# Minibinder variants against an AlpA family phage regulatory protein

The target was an AlpA family phage regulatory protein from Parasutterella.

Target sequence: MPNVYAQLRAEQVADRLGISLSTFNRLIKTETSFPKPIKYSSRWVAWFELEVNDWILRKAAEQRGVEPEVLLSHLREIAPQSEQQSEQFNQIGAA

Starting minibinder: SERAEAEAIFIGILALPPAGAEGVEVEDIREVKRKIKKYEEEPIGKLVFRKLDRIERRLEEEEAQ

Folding the sequences together gives this model.
């Protein structure tokens, strides 16, 4: 069963963002909106994957000048889930 | 706050998968236990410490190998 509370270490977060670990370390010093980590110990620091993904969505929405809820709604409309897979709204036929 | 930080640790520890805590050493577990010691007798603290003890024992056995 997938763990909805999956946790990422700094290197994994950097990979998710498509940047180097050094760039990530600089980003979190200046980007106050980035989710705070769980600091278990001096060496053991982790982020909830869901919080990282949520931050990514919010930044993408900000870049596009829309609210995160609007961007998420748009992504759901073009996704192959419920709306794109409905018989009345065949995504392949819309091209 | 100190309580909010502790609660994040509680949730994080309880959410760890069975093979979780990769790259974590015994001393890291002991450091966490010291950090949240004041909550050990709370209902959630008891659950967290039970899991931390399980992880600590596993890591100690791995070091003895």
């Amino acid at each position: 069963m997938p763990n909805v509370y999956a946790q990422l270490r700094a290197e994994q977060v950097a990979d998710r963002l498509g940047i180097s670990l050094s760039t990530f370390n600089r980003l979190i010093k200046t980007e106050t909106s980035f989710p705070k980590p769980i600091k278990y110990s001096s060496r053991w620091v982790a982020w909830f994957e869901l919080e990282v993904n949520d931050w990514i969505l919010r930044k993408a929405a900000e870049q596009r000048g829309v609210e995160p809820e609007v961007l998420l709604s748009h992504l759901r409309e073009i996704a192959p889930q419920s709306e794109q897979q409905s018989e009345q709204f065949n995504q392949i036929g819309a091209a | 706050s100190e309580r909010a930080e502790a609660e994040a640790i509680f949730i994080g520890i309880l959410a760890l998968p069975p093979a979780g805590a990769e790259g974590v050493e015994v001393e890291d577990i002991r450091e966490v236990k010291r950090k949240i010691k004041k909550y050990e007798e709370e209902p959630i603290g008891k659950l967290v410490f039970r899991k931390l003890d399980r992880i600590e024992r596993r890591l100690e056995e791995e070091e003895a190998q």

All structures and binding outcomes here were computed, and none was checked by experiment.

## 1. G12Y-containing mutant

The replacements were G12→Y + K35→L. In the binder's first helix, the G12 backbone hydrogen-bonded to target Q7 and Y40. In its second helix, K35 hydrogen-bonded to the backbone of target K39.

The pair was predicted to impair binding, so the starting design remained the current lead. No reliable bound arrangement emerged. Tyrosine may have crowded the close approach that glycine allowed, and leucine's side chain could not donate lysine's hydrogen bond.

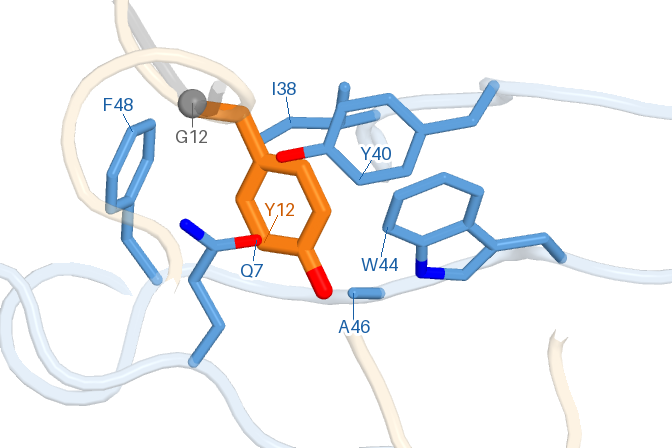
G12→Y overlaid on the earlier pose near target Q7, I38 and Y40, with the old residue gray, the new one orange and target residues blue. Dashes in these pictures mark polar contacts in a single prediction; the description keeps to bonds found in a majority of the models.

## 2. L16Q-containing mutant

L16→Q + E27→I changed a binder loop leucine resting against target W44 and a second-helix glutamate that only grazed target R43.

The predicted effect was strongly negative, and the pair was dropped. The binder's placement became uncertain. Polar glutamine was probably a poorer partner for the tryptophan ring, though removing a negative charge near the arginine may also have mattered.

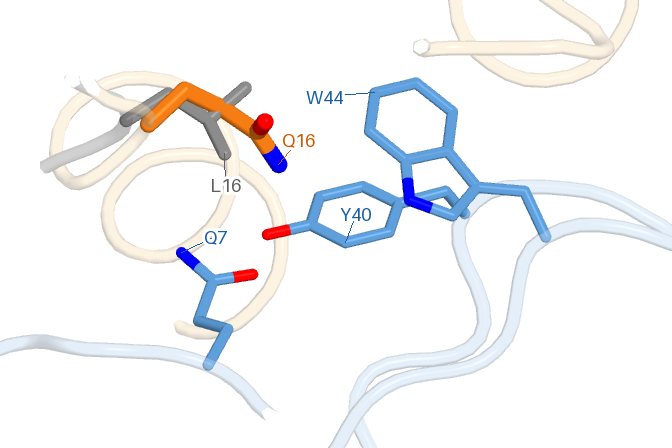
L16→Q overlaid on the earlier pose beside target Q7, Y40 and W44.

## 3. G12L-containing mutant

G12→L + A15→Y enlarged two small first-helix residues. Binder G12 hydrogen-bonded to target Q7 and Y40, while A15 lay against target Y5 and hydrogen-bonded through its backbone to target N3.

This was expected to hurt binding badly and was not kept. The complex could not be modelled with confidence. Added bulk on successive helical turns may have held the backbone away from its partners.

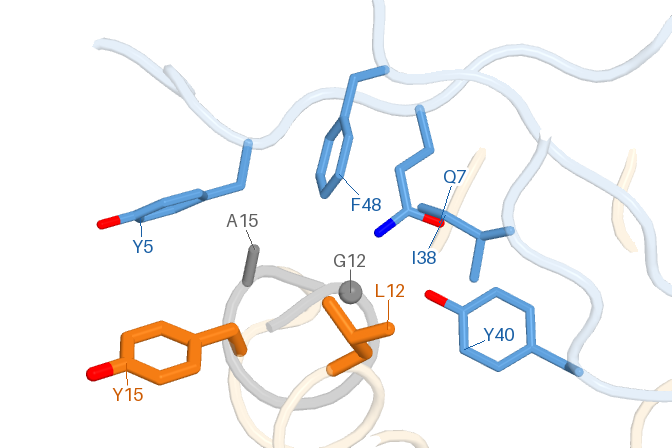
G12→L + A15→Y with target Y5, Q7, I38, Y40 and F48.

## 4. I9K-containing mutant

In I9→K + V24→K, binder I9 of the first helix had touched target Y40, and loop residue V24 had touched target W44.

The mutant was predicted to bind far more weakly than the current lead and was discarded. It had no dependable docking position. Both replacements put a charge where a branched hydrocarbon had covered an aromatic ring, and burying such charges is usually costly.

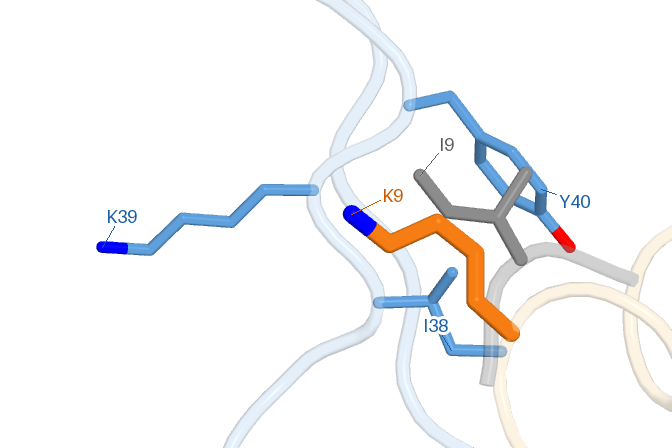
I9→K overlaid on the earlier pose next to target I38, K39 and Y40.

## 5. I13K-containing mutant

I13→K + E31→Q altered both helices. Binder I13 contacted target Y40 and W44, while E31 leaned on target S41 and hydrogen-bonded to the backbone of target S42.

Binding was predicted to be severely impaired, leaving the current lead unchanged. No trustworthy complex was obtained. Glutamine could in principle still accept a hydrogen bond, making the lysine beside two rings the likelier problem, although neither replacement was tested alone.

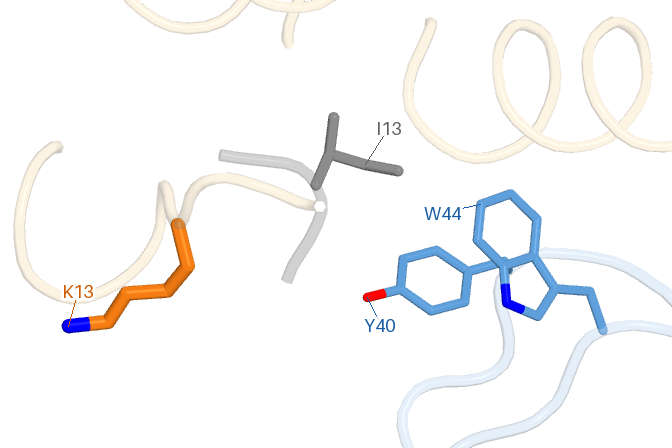
I13→K overlaid on the earlier pose with target Y40 and W44.

## 6. G12K-containing mutant

G12→K + A15→Y returned to the binder glycine bonded to target Q7 and Y40 and the alanine touching target N3 and Y5.

The predicted effect was again strongly negative, and neither replacement was retained. The binding geometry was unresolved. Lysine at 12 fared much as leucine had, suggesting crowding regardless of charge, but the shared tyrosine at 15 could also have explained both results.

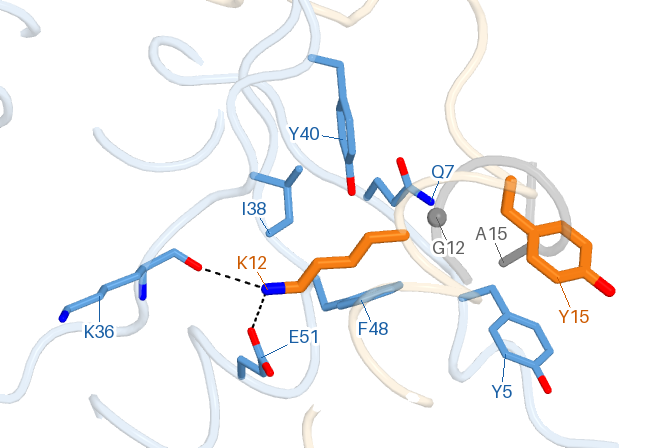
G12→K + A15→Y amid target Y5, Q7, I38, Y40 and F48.

## 7. G12F-containing mutant

G12→F + K35→I replaced the binder glycine facing target Q7 and Y40 and the lysine that reached the backbone of target K39.

This pair was expected to hurt considerably and was set aside. Without a credible bound model, the cause could only be inferred. As in mutant 1, a ring occupied a probably tight space and a hydrogen-bond donor was removed.

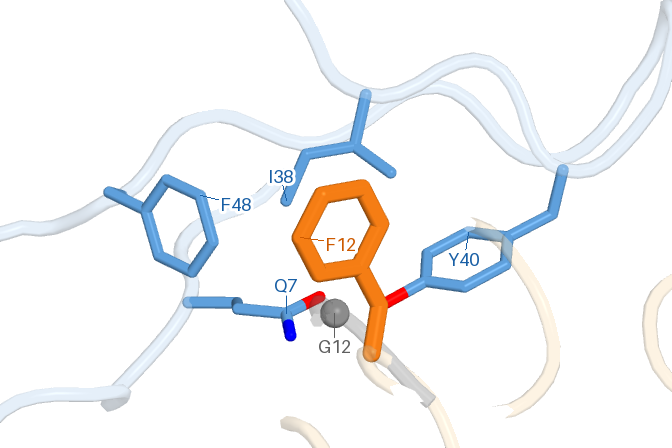
G12→F with target Q7, I38, Y40 and F48.

## 8. I13W-containing mutant

The replacements were I13→W + D28→Y. Binder I13 sat against target Y40 and W44. D28, in the second helix, hydrogen-bonded to target S41 and formed a salt bridge with target R43.

Much weaker binding was predicted, so the starting design stayed. Docking was again uncertain. Tryptophan kept the hydrophobic character but may not have fitted, while tyrosine removed the charge that paired with the arginine.

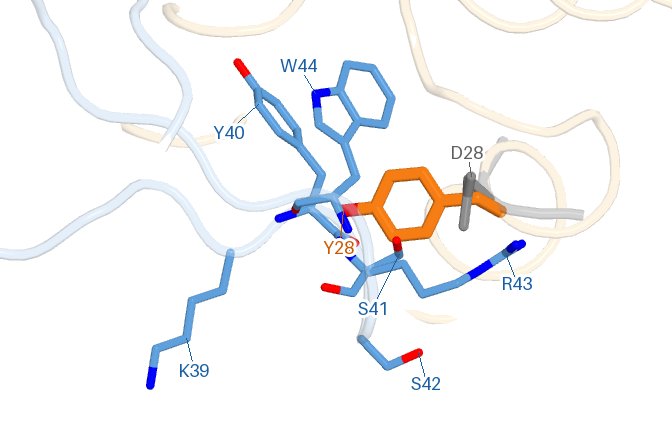
D28→Y overlaid on the earlier pose near target S41, S42, R43 and W44.

## 9. E41K-containing mutant

E41→K + L47→E changed a binder loop residue and a third-helix residue, neither in steady contact with the target.

The pair was predicted to improve binding, and this mutant became the current lead. Both new side chains also lacked steady target contacts, although binder P17 now touched target N3. The contacts did not readily explain the gain, which may have come indirectly through the binder's fold.

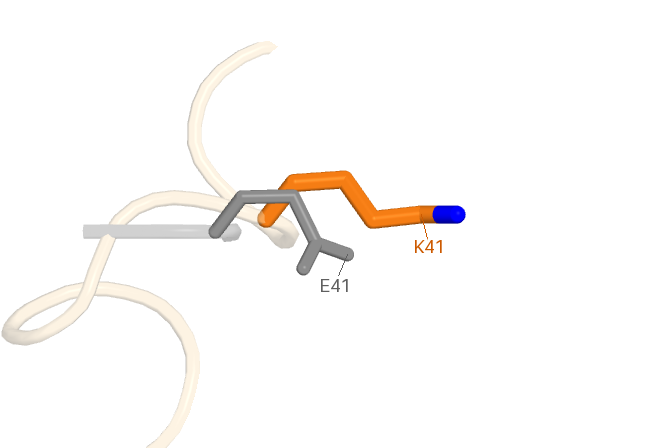
E41→K, with no target residue close enough to be drawn.

## 10. G12A-containing mutant

G12→A + V24→Y was made on the new lead, at the binder glycine bonded to target Q7 and Y40 and the loop valine against target W44.

The mutant was predicted to bind much more weakly and was abandoned. Its position on the target was poorly defined. Even a methyl group at 12 may have been unwelcome, or tyrosine may have disrupted the loop's fit.

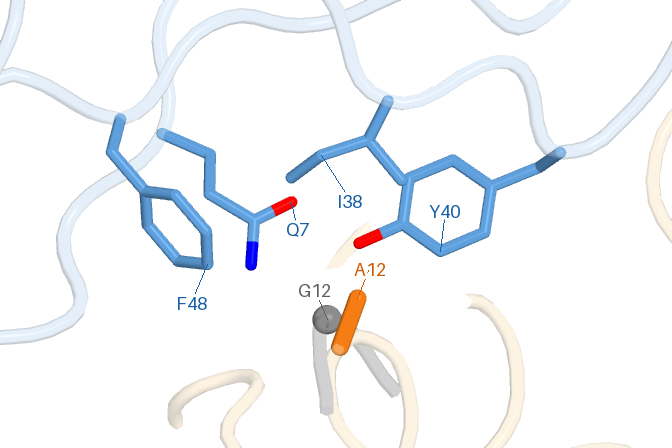
G12→A with target Q7, I38, Y40 and F48.

## 11. E5D-containing mutant

E5→D + V32→L shortened one side chain and lengthened another. Binder E5, in the first helix, only brushed target K39, and V32, in the second, contacted target Y40 and W44.

The predicted effect was strongly positive, and both replacements joined K41 and E47 in the current lead. D5 formed a salt bridge with target K36, while L32 touched only target Y40. Binder I11 gained contact with target Y5 and D28 packed against target R43, and the A15 bond to target N3 was present. Binder G12 lost its bond to target Y40, and P17 left target N3. The new charge pair and a slight reseating plausibly helped, but the credit could not be divided between the replacements.

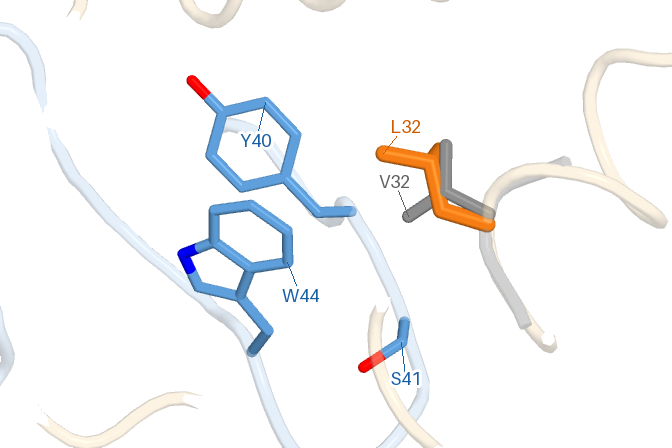
V32→L beside target Y40, S41 and W44.

## 12. A15S-containing mutant

A15→S + D28→I changed the binder alanine touching target N3 and Y5 and the aspartate engaging target S41, R43 and W44.

These were expected to hurt greatly and were not adopted. S15 kept target Y5 but lost the bond to N3. I28 still lay against target R43 and W44, without the salt bridge or the bond to S41. Binder G12 regained its bond to target Y40, but D5, I11 and E22 lost their links to target K36, Y5 and R9, respectively. Hydrophobic contact apparently could not substitute for the polar pairings.

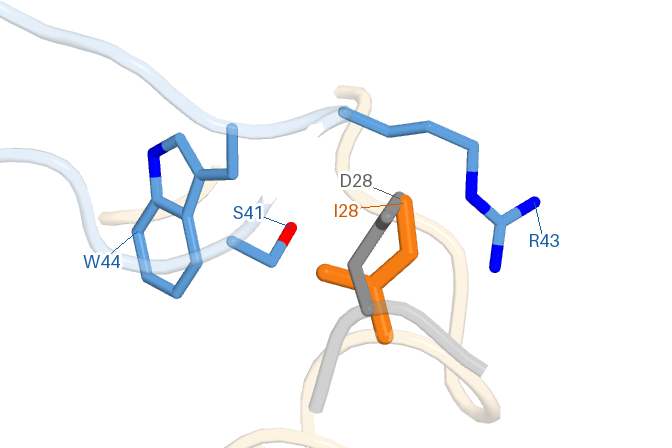
D28→I with target S41, R43 and W44.

## 13. A21V-containing mutant

In A21→V + D28→N, binder loop residue A21 had rested on target W44, and D28 had bonded to target S41 and R43.

The pair was predicted to impair binding sharply, so the current lead stood. V21 hardly reached target W44, and binder L16 lost that ring as L32 gained it. N28 touched W44 and hydrogen-bonded to target S41 and S42 but had no salt bridge. The bonds to target K36 and N3 also vanished. Since asparagine is close to aspartate in size, charge probably mattered at 28, though valine may also have displaced the loop.

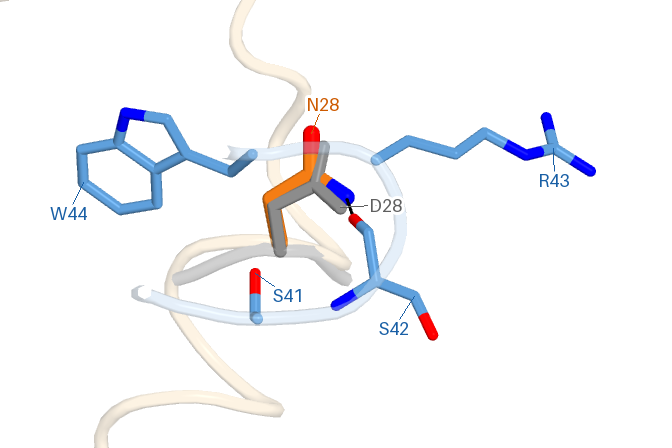
D28→N with target S41, S42, R43 and W44.

## 14. I9L-containing mutant

I9→L + I11→F kept two first-helix positions hydrophobic. Binder I9 contacted target Y40, and I11 contacted target Y5 and F48.

Far weaker binding was predicted, and both isoleucines were retained. The new residues had the same partners, and binder G12 recovered its bond to target Y40. However, binder D5, I13 and A15 lost target K36, W44 and N3, respectively. The altered shapes may have shifted the helix.

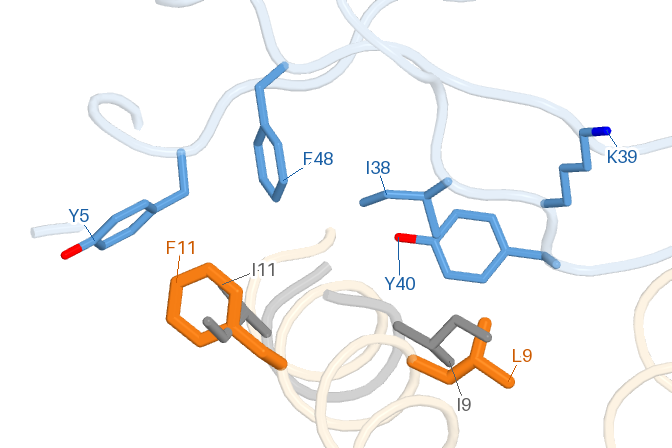
I9→L + I11→F with target Y5, I38, Y40 and F48.

## 15. V24A-containing mutant

G12→A + V24→A changed the binder glycine, now bonded only to target Q7, and the valine against target W44.

The predicted effect was large and negative, and the mutant was dropped. A12 kept its bond and added contacts with target I38 and Y40, while A24 still touched target W44. Other contacts appeared too, but binder D5, I11 and A15 lost target K36, F48 and N3, respectively. The added methyl may have wedged the first helix outward, although the smaller residue at 24 could have contributed.

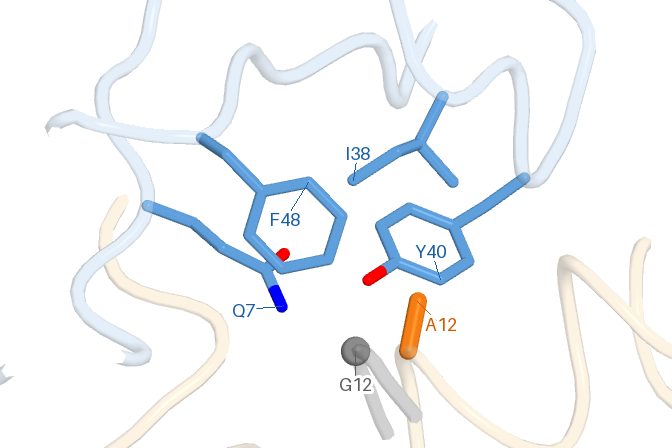
G12→A among target Q7, I38, Y40 and F48.

## 16. I13V-containing mutant

I13→V + A15→K replaced the binder isoleucine spanning target Y40 and W44 and the alanine meeting target N3 and Y5.

This was expected to hurt binding, and the current lead was kept. V13 reached only target Y40, and K15 touched target Y5 without bonding to N3. Binder D28 lost its bond to target S41 and its packing against R43. Valine was probably too short to span both rings, and lysine may have unsettled the backbone.

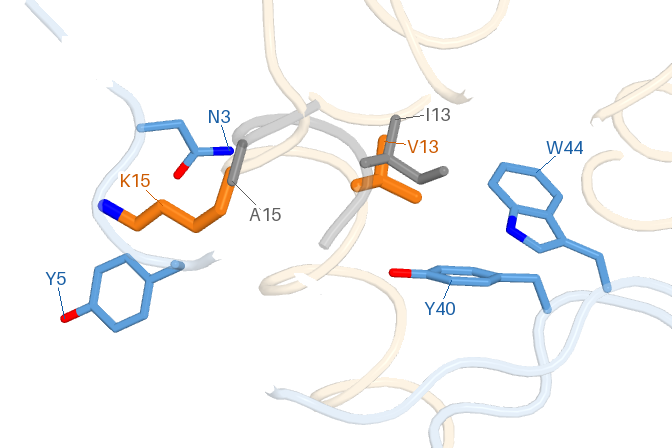
I13→V + A15→K with target N3, Y5, Y40 and W44.

## What the predictions favored

Mutant 11 was best overall, carrying E5→D + V32→L + E41→K + L47→E. Its interface was modelled confidently, and it was predicted to bind far more tightly than the starting design.

Final sequence: SERADAEAIFIGILALPPAGAEGVEVEDIRELKRKIKKYEKEPIGKEVFRKLDRIERRLEEEEAQ

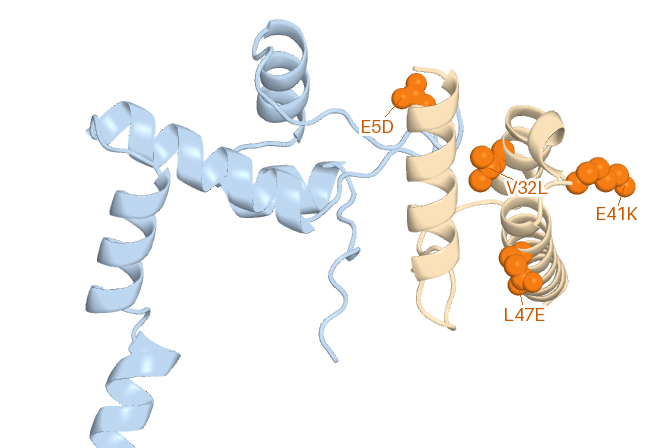
The final complex, with the target pale blue, the binder pale orange and side chains differing from the start as orange spheres.

Because replacements came in pairs, individual preferences remained inferences. The predictions favored closely fitted aliphatic side chains around the target's aromatic loop residues: binder I9, I13 and L32 on Y40, binder I13, L16, A21, V24 and I29 on W44, and binder I11 on Y5 and F48. They also favored glycine at binder 12 and alanine at 15, whose backbones reached target Q7 and N3.

Around that core, the preferred design paired acidic binder residues with target charges, D5 with K36 and both E25 and D28 with R43. Binder E22, E31 and K35 added hydrogen bonds to target R9, S42 and K39, respectively.

The predictions argued against enlarging binder positions 12 or 15, neutralizing D28, and placing charged or polar groups against the target's rings. Even modest reshaping of the hydrophobic residues in the first helix and the following loop was disfavored in the combinations tried.